# Designing a nanobody against a DUF488 domain-containing protein from Clostridia

Target sequence: MLKVYTAPMNYNGDKKTLDVTVKSGEETFAPTWAMVMKTKKGEMSWAEYKKKYYEKMRESYRQNRERWQDLLEQEEIVLLCYCSSPESCHRRLLADMLVEAGAEYRGELAGGSEGNSNSRSNM

Starting nanobody, numbered sequentially along the chain: EVQLQASGGGFVQPGGSLRLSCAASGAIFRVLSGGWFRQAPGKEREFVSAIVSGGGDTHYYADSVKGRFTISRDNSKNTVYLQMNSLRAEDTATYYCAWHVRLSDGYSNLYWGQGTQVTVSS

Here is the predicted structure of the unmutated complex.
Amino acid sequence: MLKVYTAPMNYNGDKKTLDVTVKSGEETFAPTWAMVMKTKKGEMSWAEYKKKYYEKMRESYRQNRERWQDLLEQEEIVLLCYCSSPESCHRRLLADMLVEAGAEYRGELAGGSEGNSNSRSNM
Amino acid sequence: EVQLQASGGGFVQPGGSLRLSCAASGAIFRVLSGGWFRQAPGKEREFVSAIVSGGGDTHYYADSVKGRFTISRDNSKNTVYLQMNSLRAEDTATYYCAWHVRLSDGYSNLYWGQGTQVTVSS
Repeated sequence: MLKVYTAPMNYNGDKKTLDVTVKSGEETFAPTWAMVMKTKKGEMSWAEYKKKYYEKMRESYRQNRERWQDLLEQEEIVLLCYCSSPESCHRRLLADMLVEAGAEYRGELAGGSEGNSNSRSNM
Repeated sequence: EVQLQASGGGFVQPGGSLRLSCAASGAIFRVLSGGWFRQAPGKEREFVSAIVSGGGDTHYYADSVKGRFTISRDNSKNTVYLQMNSLRAEDTATYYCAWHVRLSDGYSNLYWGQGTQVTVSS
């Protein structure tokens, strides 16, 4: 059973991560460039973004079942994106889709700013 | 397997400068971030600085080093640098580099280099 976390891009913990951004992530799990640009311009609502993202991910699943199966077979994964909060971010939308497929959402992990990574990095 | 090699540590007087380098090798598909942590004897390892990729690089610094340390990256050499200026005795520590990199399987992990000693004393 896949354990899913979400985190901002500056996450520096020791868990395996998956970058789901259009800029640096893989297309299988990323939004489109058009969605990112319209969001930056204030031309796309969250409701419209969510609908388009889910549509893209359903198509992605049909087109790349092996990649999705490989993800679902992982023991754990941290989904990364640039948003400050998962509540209005496609990383949470993807996490919710994975939960529908049998994963367990374990919550948002803090980024790697100076305060929070020190206690996790104790060796 | 990703391997990190840190270098550039040494002995320096207070107020002096050092430049640390951390070169990564192996089957790296993409670098997500590179950074530095340090550990002084009897203390926990603490965050020093990181550079995070995406849209344009974002630079992070611990409060204790802001204005004195500068992190940079050369993507063509897979190397992250830490320029340490105005060094103080409290900067004495073993410095560890860490990279967050994606491999060809599409997943990413944090990798650590060996430590390099920085000693600031008069």

All structures and effects described here are a model's predictions, and none has been verified by experiment.

## H100S

The binder's His100, in CDR3, packs against and hydrogen-bonds to Thr17 on a target strand. Is predicted binding diminished in the H100S variant?

Yes, greatly. The model finds no convincing pose, so the starting design remains the incumbent, the best so far. Serine can hydrogen-bond, but it is probably too short to replace the histidine's contacts.

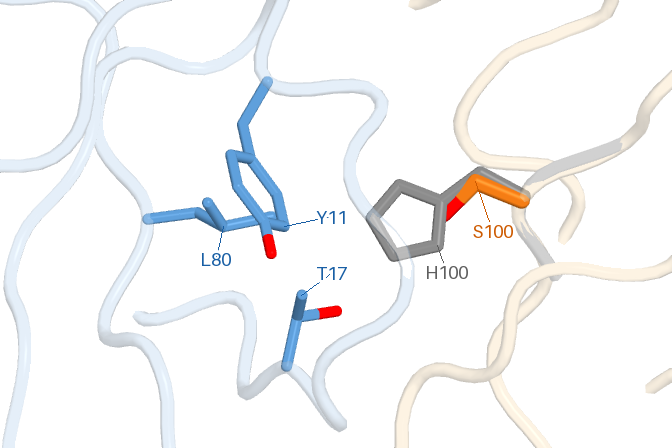
H100S laid onto the earlier design's pose near target Tyr11, Thr17 and Leu80, with the old side chain gray, the new one orange and target residues blue. Each close-up shows one of several predicted models, with close polar atoms joined by dashes; the discussion ignores those that don't recur across predictions.

## G54D+G106Y

The binder's Gly54, in CDR2, grazes target Lys23 and Tyr82, while Gly106, in CDR3, brushes target Leu18, Glu26 and Arg67. Is G54D+G106Y deleterious to predicted binding?

Yes, severely, and the pair is dropped. No reliable complex emerges. Replacing glycine adds bulk and restricts the backbone, which either loop might resist, but the two effects cannot be separated.

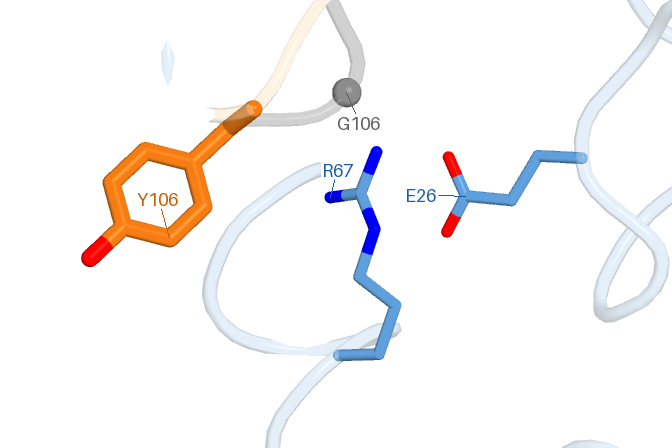
G106Y with target Glu26 and Arg67.

## V52A

Val52, in the binder's CDR2, makes only slight contact with Met9 in a target loop. Should the V52A variant be expected to bind worse than the incumbent?

Yes, far worse, with no dependable pose, so valine stays. So light a contact does not explain the loss. The branched side chain may also support the shape of CDR2.

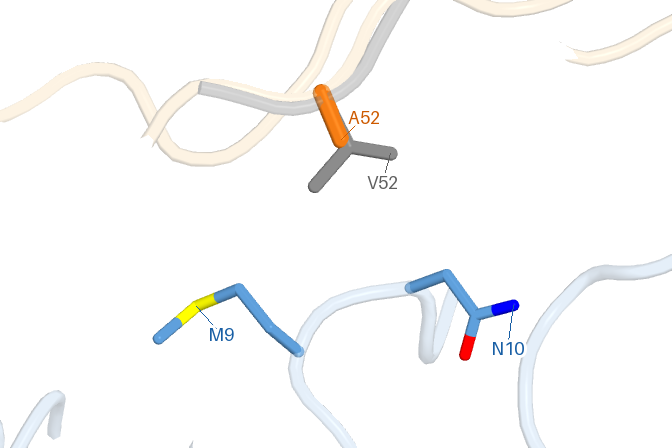
V52A laid onto the earlier design's pose, with target Met9 and Asn10.

## G55D

The binder's Gly55, also in CDR2, lies just within reach of Lys23 in a target loop. How is predicted binding affected by G55D?

Positively, and this variant becomes the incumbent. Asp55 forms a salt bridge with the target lysine. The gain probably comes from placing a negative charge beside a positive one that glycine could not pair with.

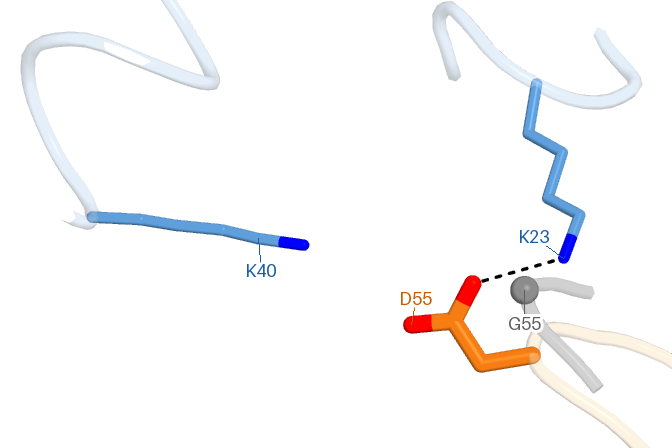
G55D with target Lys23 and Lys40.

## R30I+D55N+D105E+S108P

The binder's Arg30, in CDR1, rests against target Ser24, and Asp55 pairs with target Lys23. In CDR3, Asp105 skims target Arg67, and Ser108 makes a backbone-to-backbone hydrogen bond with target Thr17. Is modelled binding diminished in this variant?

Yes, sharply. It has no credible pose and is discarded. Asparagine lacks the charge for a salt bridge, while proline lacks a backbone NH and can distort strand-like pairing. Either could matter, but no substitution is isolated.

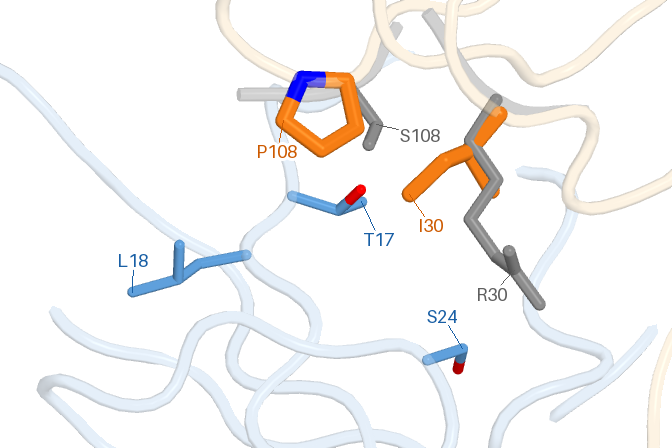
S108P and R30I laid onto the earlier design's pose, with target Thr17, Leu18 and Ser24.

## R30S

Here the binder's Arg30, which leans on Ser24 in a target loop, changes alone. Is R30S deleterious to predicted binding?

No, it is about neutral, and the incumbent keeps its arginine. Ser30 makes no lasting contact with the target, which suggests that the arginine's packing contributes little.

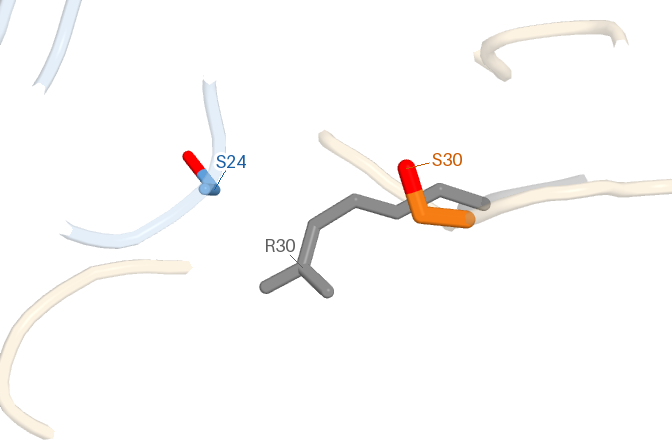
R30S with target Ser24.

## S108Y

The binder's Ser108 holds target Thr17 through its backbone. Should the S108Y variant be expected to bind worse than the incumbent?

Yes, much worse, and it is set aside without a trustworthy pose. Tyrosine could in principle make the same bond, so its ring may not fit where the two backbones come close. A backbone contact can still limit the choice of side chain.

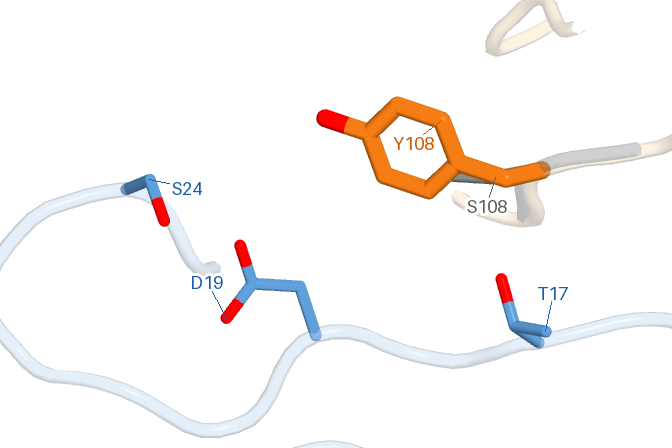
S108Y with target Thr17, Asp19 and Ser24.

## L32I+Y107D

The binder's Leu32, in CDR1, lightly touches target Thr17, Asp19 and Leu80. Tyr107, in CDR3, packs against target Lys16, Leu18, Arg67, Gln74 and Ile77, and hydrogen-bonds to Arg67, Asp70 and the Leu71 backbone on a target helix. How is predicted binding affected by L32I+Y107D?

Very negatively. The model cannot place the variant reliably, and the incumbent stands. Y107D is the likelier cause, since it removes a well-packed ring and puts a negative charge near target Asp70, though L32I may contribute.

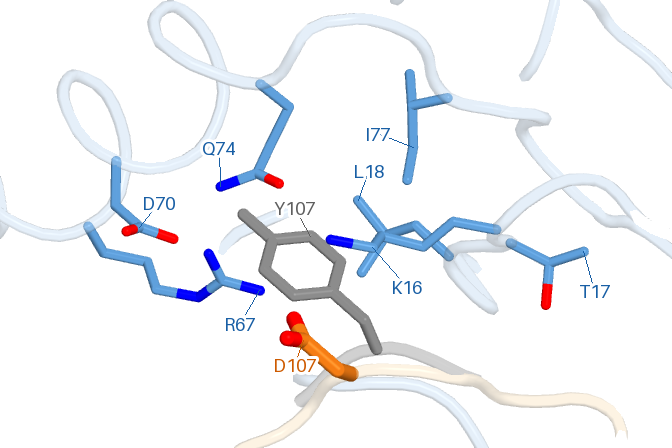
Y107D laid onto the earlier design's pose, with target residues including Leu18, Arg67, Asp70 and Ile77.

## V52N

In the incumbent, the binder's Val52 sits against target Met9 and Asn10. Is predicted binding diminished in the V52N variant?

Yes, greatly, and with no settled pose it is rejected. Asparagine is close to valine in size but polar. Together with V52A, this suggests that the position needs both bulk and nonpolar character.

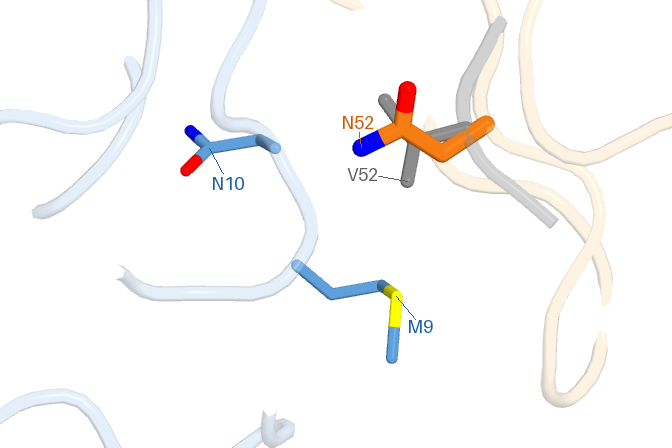
V52N laid onto the earlier design's pose, with target Met9 and Asn10.

## N109D+L110A

In the incumbent's CDR3, Asn109 just reaches target Lys16, and Leu110 grazes target Asn12 and Gly13. Is N109D+L110A deleterious to modelled binding?

Yes, strongly. No convincing complex forms, and neither substitution is kept. These faint contacts do not account for the result. An acid near a lysine looks attractive, but any benefit could be masked by the loss of the leucine.

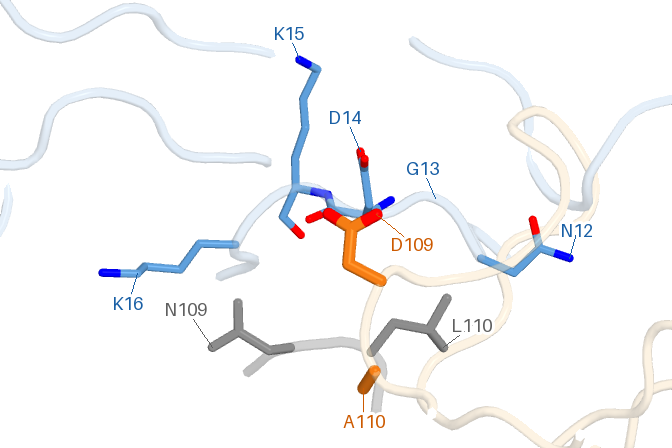
L110A and N109D laid onto the earlier design's pose, with the target stretch from Asn12 to Lys16.

## V52P+D105L+G106R+Y107D

The binder's Val52 packs against target Met9 and Asn10. Asp105 and Gly106 both brush target Arg67, and Tyr107 lodges between the target's Leu18 strand and Arg67 helix. Should this variant be expected to bind worse than the incumbent?

Yes, far worse, so the incumbent is unchanged. The model offers no firm pose. Losing the valine, losing the tyrosine and bringing a positive charge toward target Arg67 are all plausible causes.

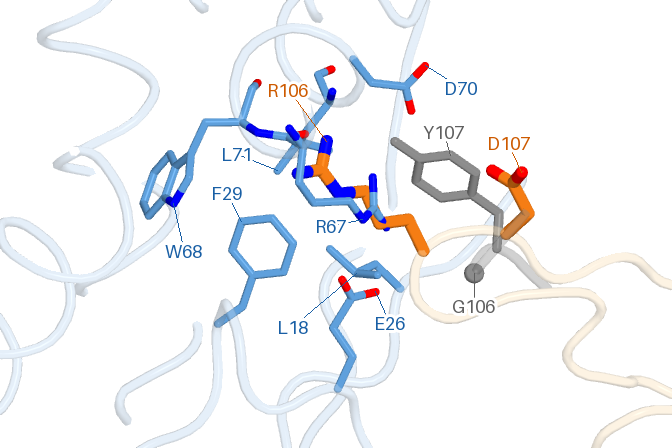
Y107D and G106R laid onto the earlier design's pose, with target residues including Leu18, Glu26, Arg67 and Asp70.

## H100R+N109Y

The binder's His100 packs against and hydrogen-bonds to target Thr17, while Asn109 has only a glancing contact with target Lys16. How is predicted binding affected by H100R+N109Y?

Positively, and both substitutions join G55D in the new incumbent. Arg100 keeps the Thr17 contacts, packs against target Tyr11 and hydrogen-bonds to the backbone of target Gly13 and Lys15. Tyr109 lies against target Lys16, and the binder's Gly54 gains a backbone hydrogen bond to target Tyr82.

Arginine's length and hydrogen-bond donors suit a loop's backbone carbonyls, which fits the idea that serine is too short here. An aromatic ring likewise suits the hydrocarbon stem of lysine. Either substitution, or both, could supply the gain.

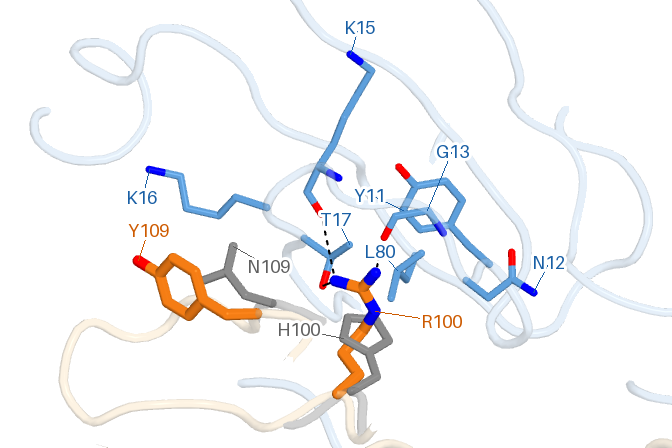
H100R and N109Y with target residues including Tyr11, Gly13, Lys15, Lys16 and Thr17.

## F29L+R30S+L32W+S53G

In the incumbent's CDR1, Phe29 has no persistent target contact, Arg30 packs against target Ser24 and hydrogen-bonds to its backbone, and Leu32 rests on target Met9 and Asp19. Ser53, in CDR2, makes a backbone hydrogen bond to target Tyr82. Is predicted binding diminished in this variant?

No, it is enhanced, and all these substitutions pass into the new incumbent. Trp32 hydrogen-bonds to the backbone of target Met9 and packs against Met9, Asp19, Thr21, Leu80, Cys81 and Tyr82. The binder's Asp57 also gains a salt bridge with target Lys23.

Some contacts are given up. Leu29 and Ser30 have no steady target partner, Gly53 and Gly54 no longer hydrogen-bond to target Tyr82, and Val52 stops packing on target Asn10. Tryptophan's broad ring plausibly outweighs these losses by covering a partly hydrophobic patch, although L32W is not tested alone.

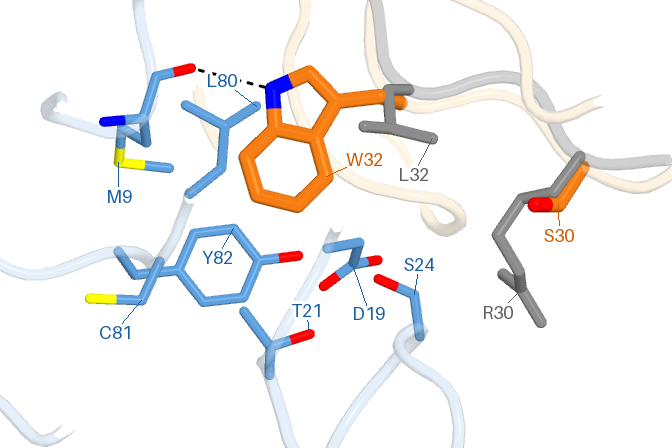
L32W and R30S with target residues including Met9, Asp19, Ser24, Leu80 and Tyr82.

## D105Q+G106S+S108G+Y109L

In the binder's CDR3, Asp105 and Gly106 skim target Arg67, Ser108 pairs with the backbone of target Thr17, and Tyr109 covers target Lys16. Is this combination deleterious to predicted binding?

Yes, severely. It lacks a reliable pose and is not carried forward. Moving the glycine from position 106 to 108 may reshape the loop, and leucine offers the target lysine no flat face. The individual effects are unknown.

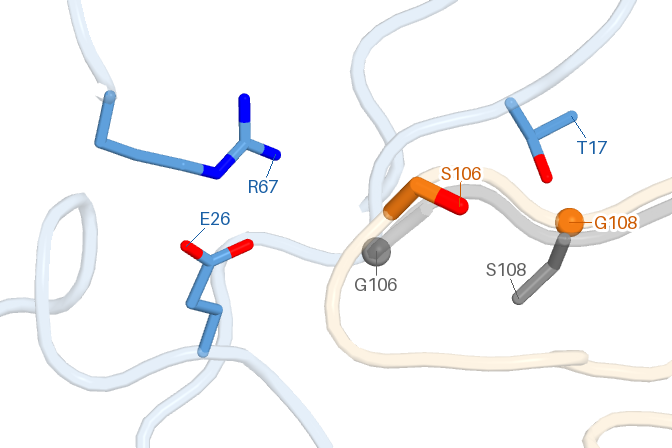
S108G and G106S with target Thr17, Glu26 and Arg67.

## D55N+R100S+Y107T+Y109F

The binder's Asp55 pairs with target Lys23, and Arg100 grips the target from Tyr11 to Thr17. Tyr107 hydrogen-bonds to target Arg67 and Asp70 while packing among their neighbors, and Tyr109 rests on target Lys16. Should this variant be expected to bind worse than the incumbent?

Yes, far worse, with no convincing pose, so the incumbent holds. The variant removes a charge, a long hydrogen-bond donor and a well-packed ring at once. Their combined loss is the likely cause, and little can be learned about the milder Y109F.

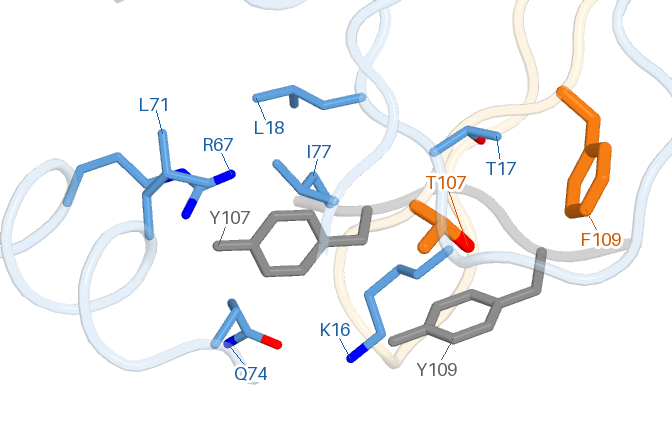
Y107T and Y109F with target residues including Lys16, Leu18, Arg67 and Ile77.

## What the predictions favor

The best design carries F29L+R30S+L32W+S53G+G55D+H100R+N109Y. It is predicted to bind far better than the starting nanobody, with a confidently modelled interface.

Final sequence: EVQLQASGGGFVQPGGSLRLSCAASGAILSVWSGGWFRQAPGKEREFVSAIVGGDGDTHYYADSVKGRFTISRDNSKNTVYLQMNSLRAEDTATYYCAWRVRLSDGYSYLYWGQGTQVTVSS

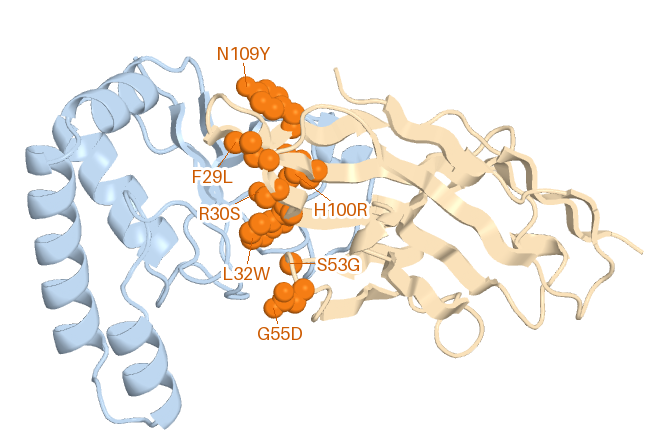
The whole final complex, with the target pale blue, the binder pale orange and side chains that differ from the start as orange spheres.

In CDR3, the predictions favor a long hydrogen-bond donor, arginine, at position 100, reaching target Thr17 and the loop before it. They favor tyrosine at 107, where it packs near target Leu18 and bonds to Arg67 and Asp70. A small serine at 108 pairs with the target backbone, and an aromatic ring at 109 covers target Lys16.

In CDR1 and CDR2, they favor tryptophan at 32 against the target's Met9, Leu80 and Tyr82 patch, nonpolar valine at 52 beside Met9, and acids at 55 and 57 facing Lys23. The binder's Phe37, Thr58, Tyr60 and Arg102 also make contacts, but are never varied. Position 30 appears not to need its arginine.

The clearest things to avoid are serine at 100, alanine or asparagine at 52, and tyrosine at 108, each strongly unfavorable by itself. Every variant that replaces the binder's Gly106 or Tyr107 also fares badly, though always alongside other substitutions.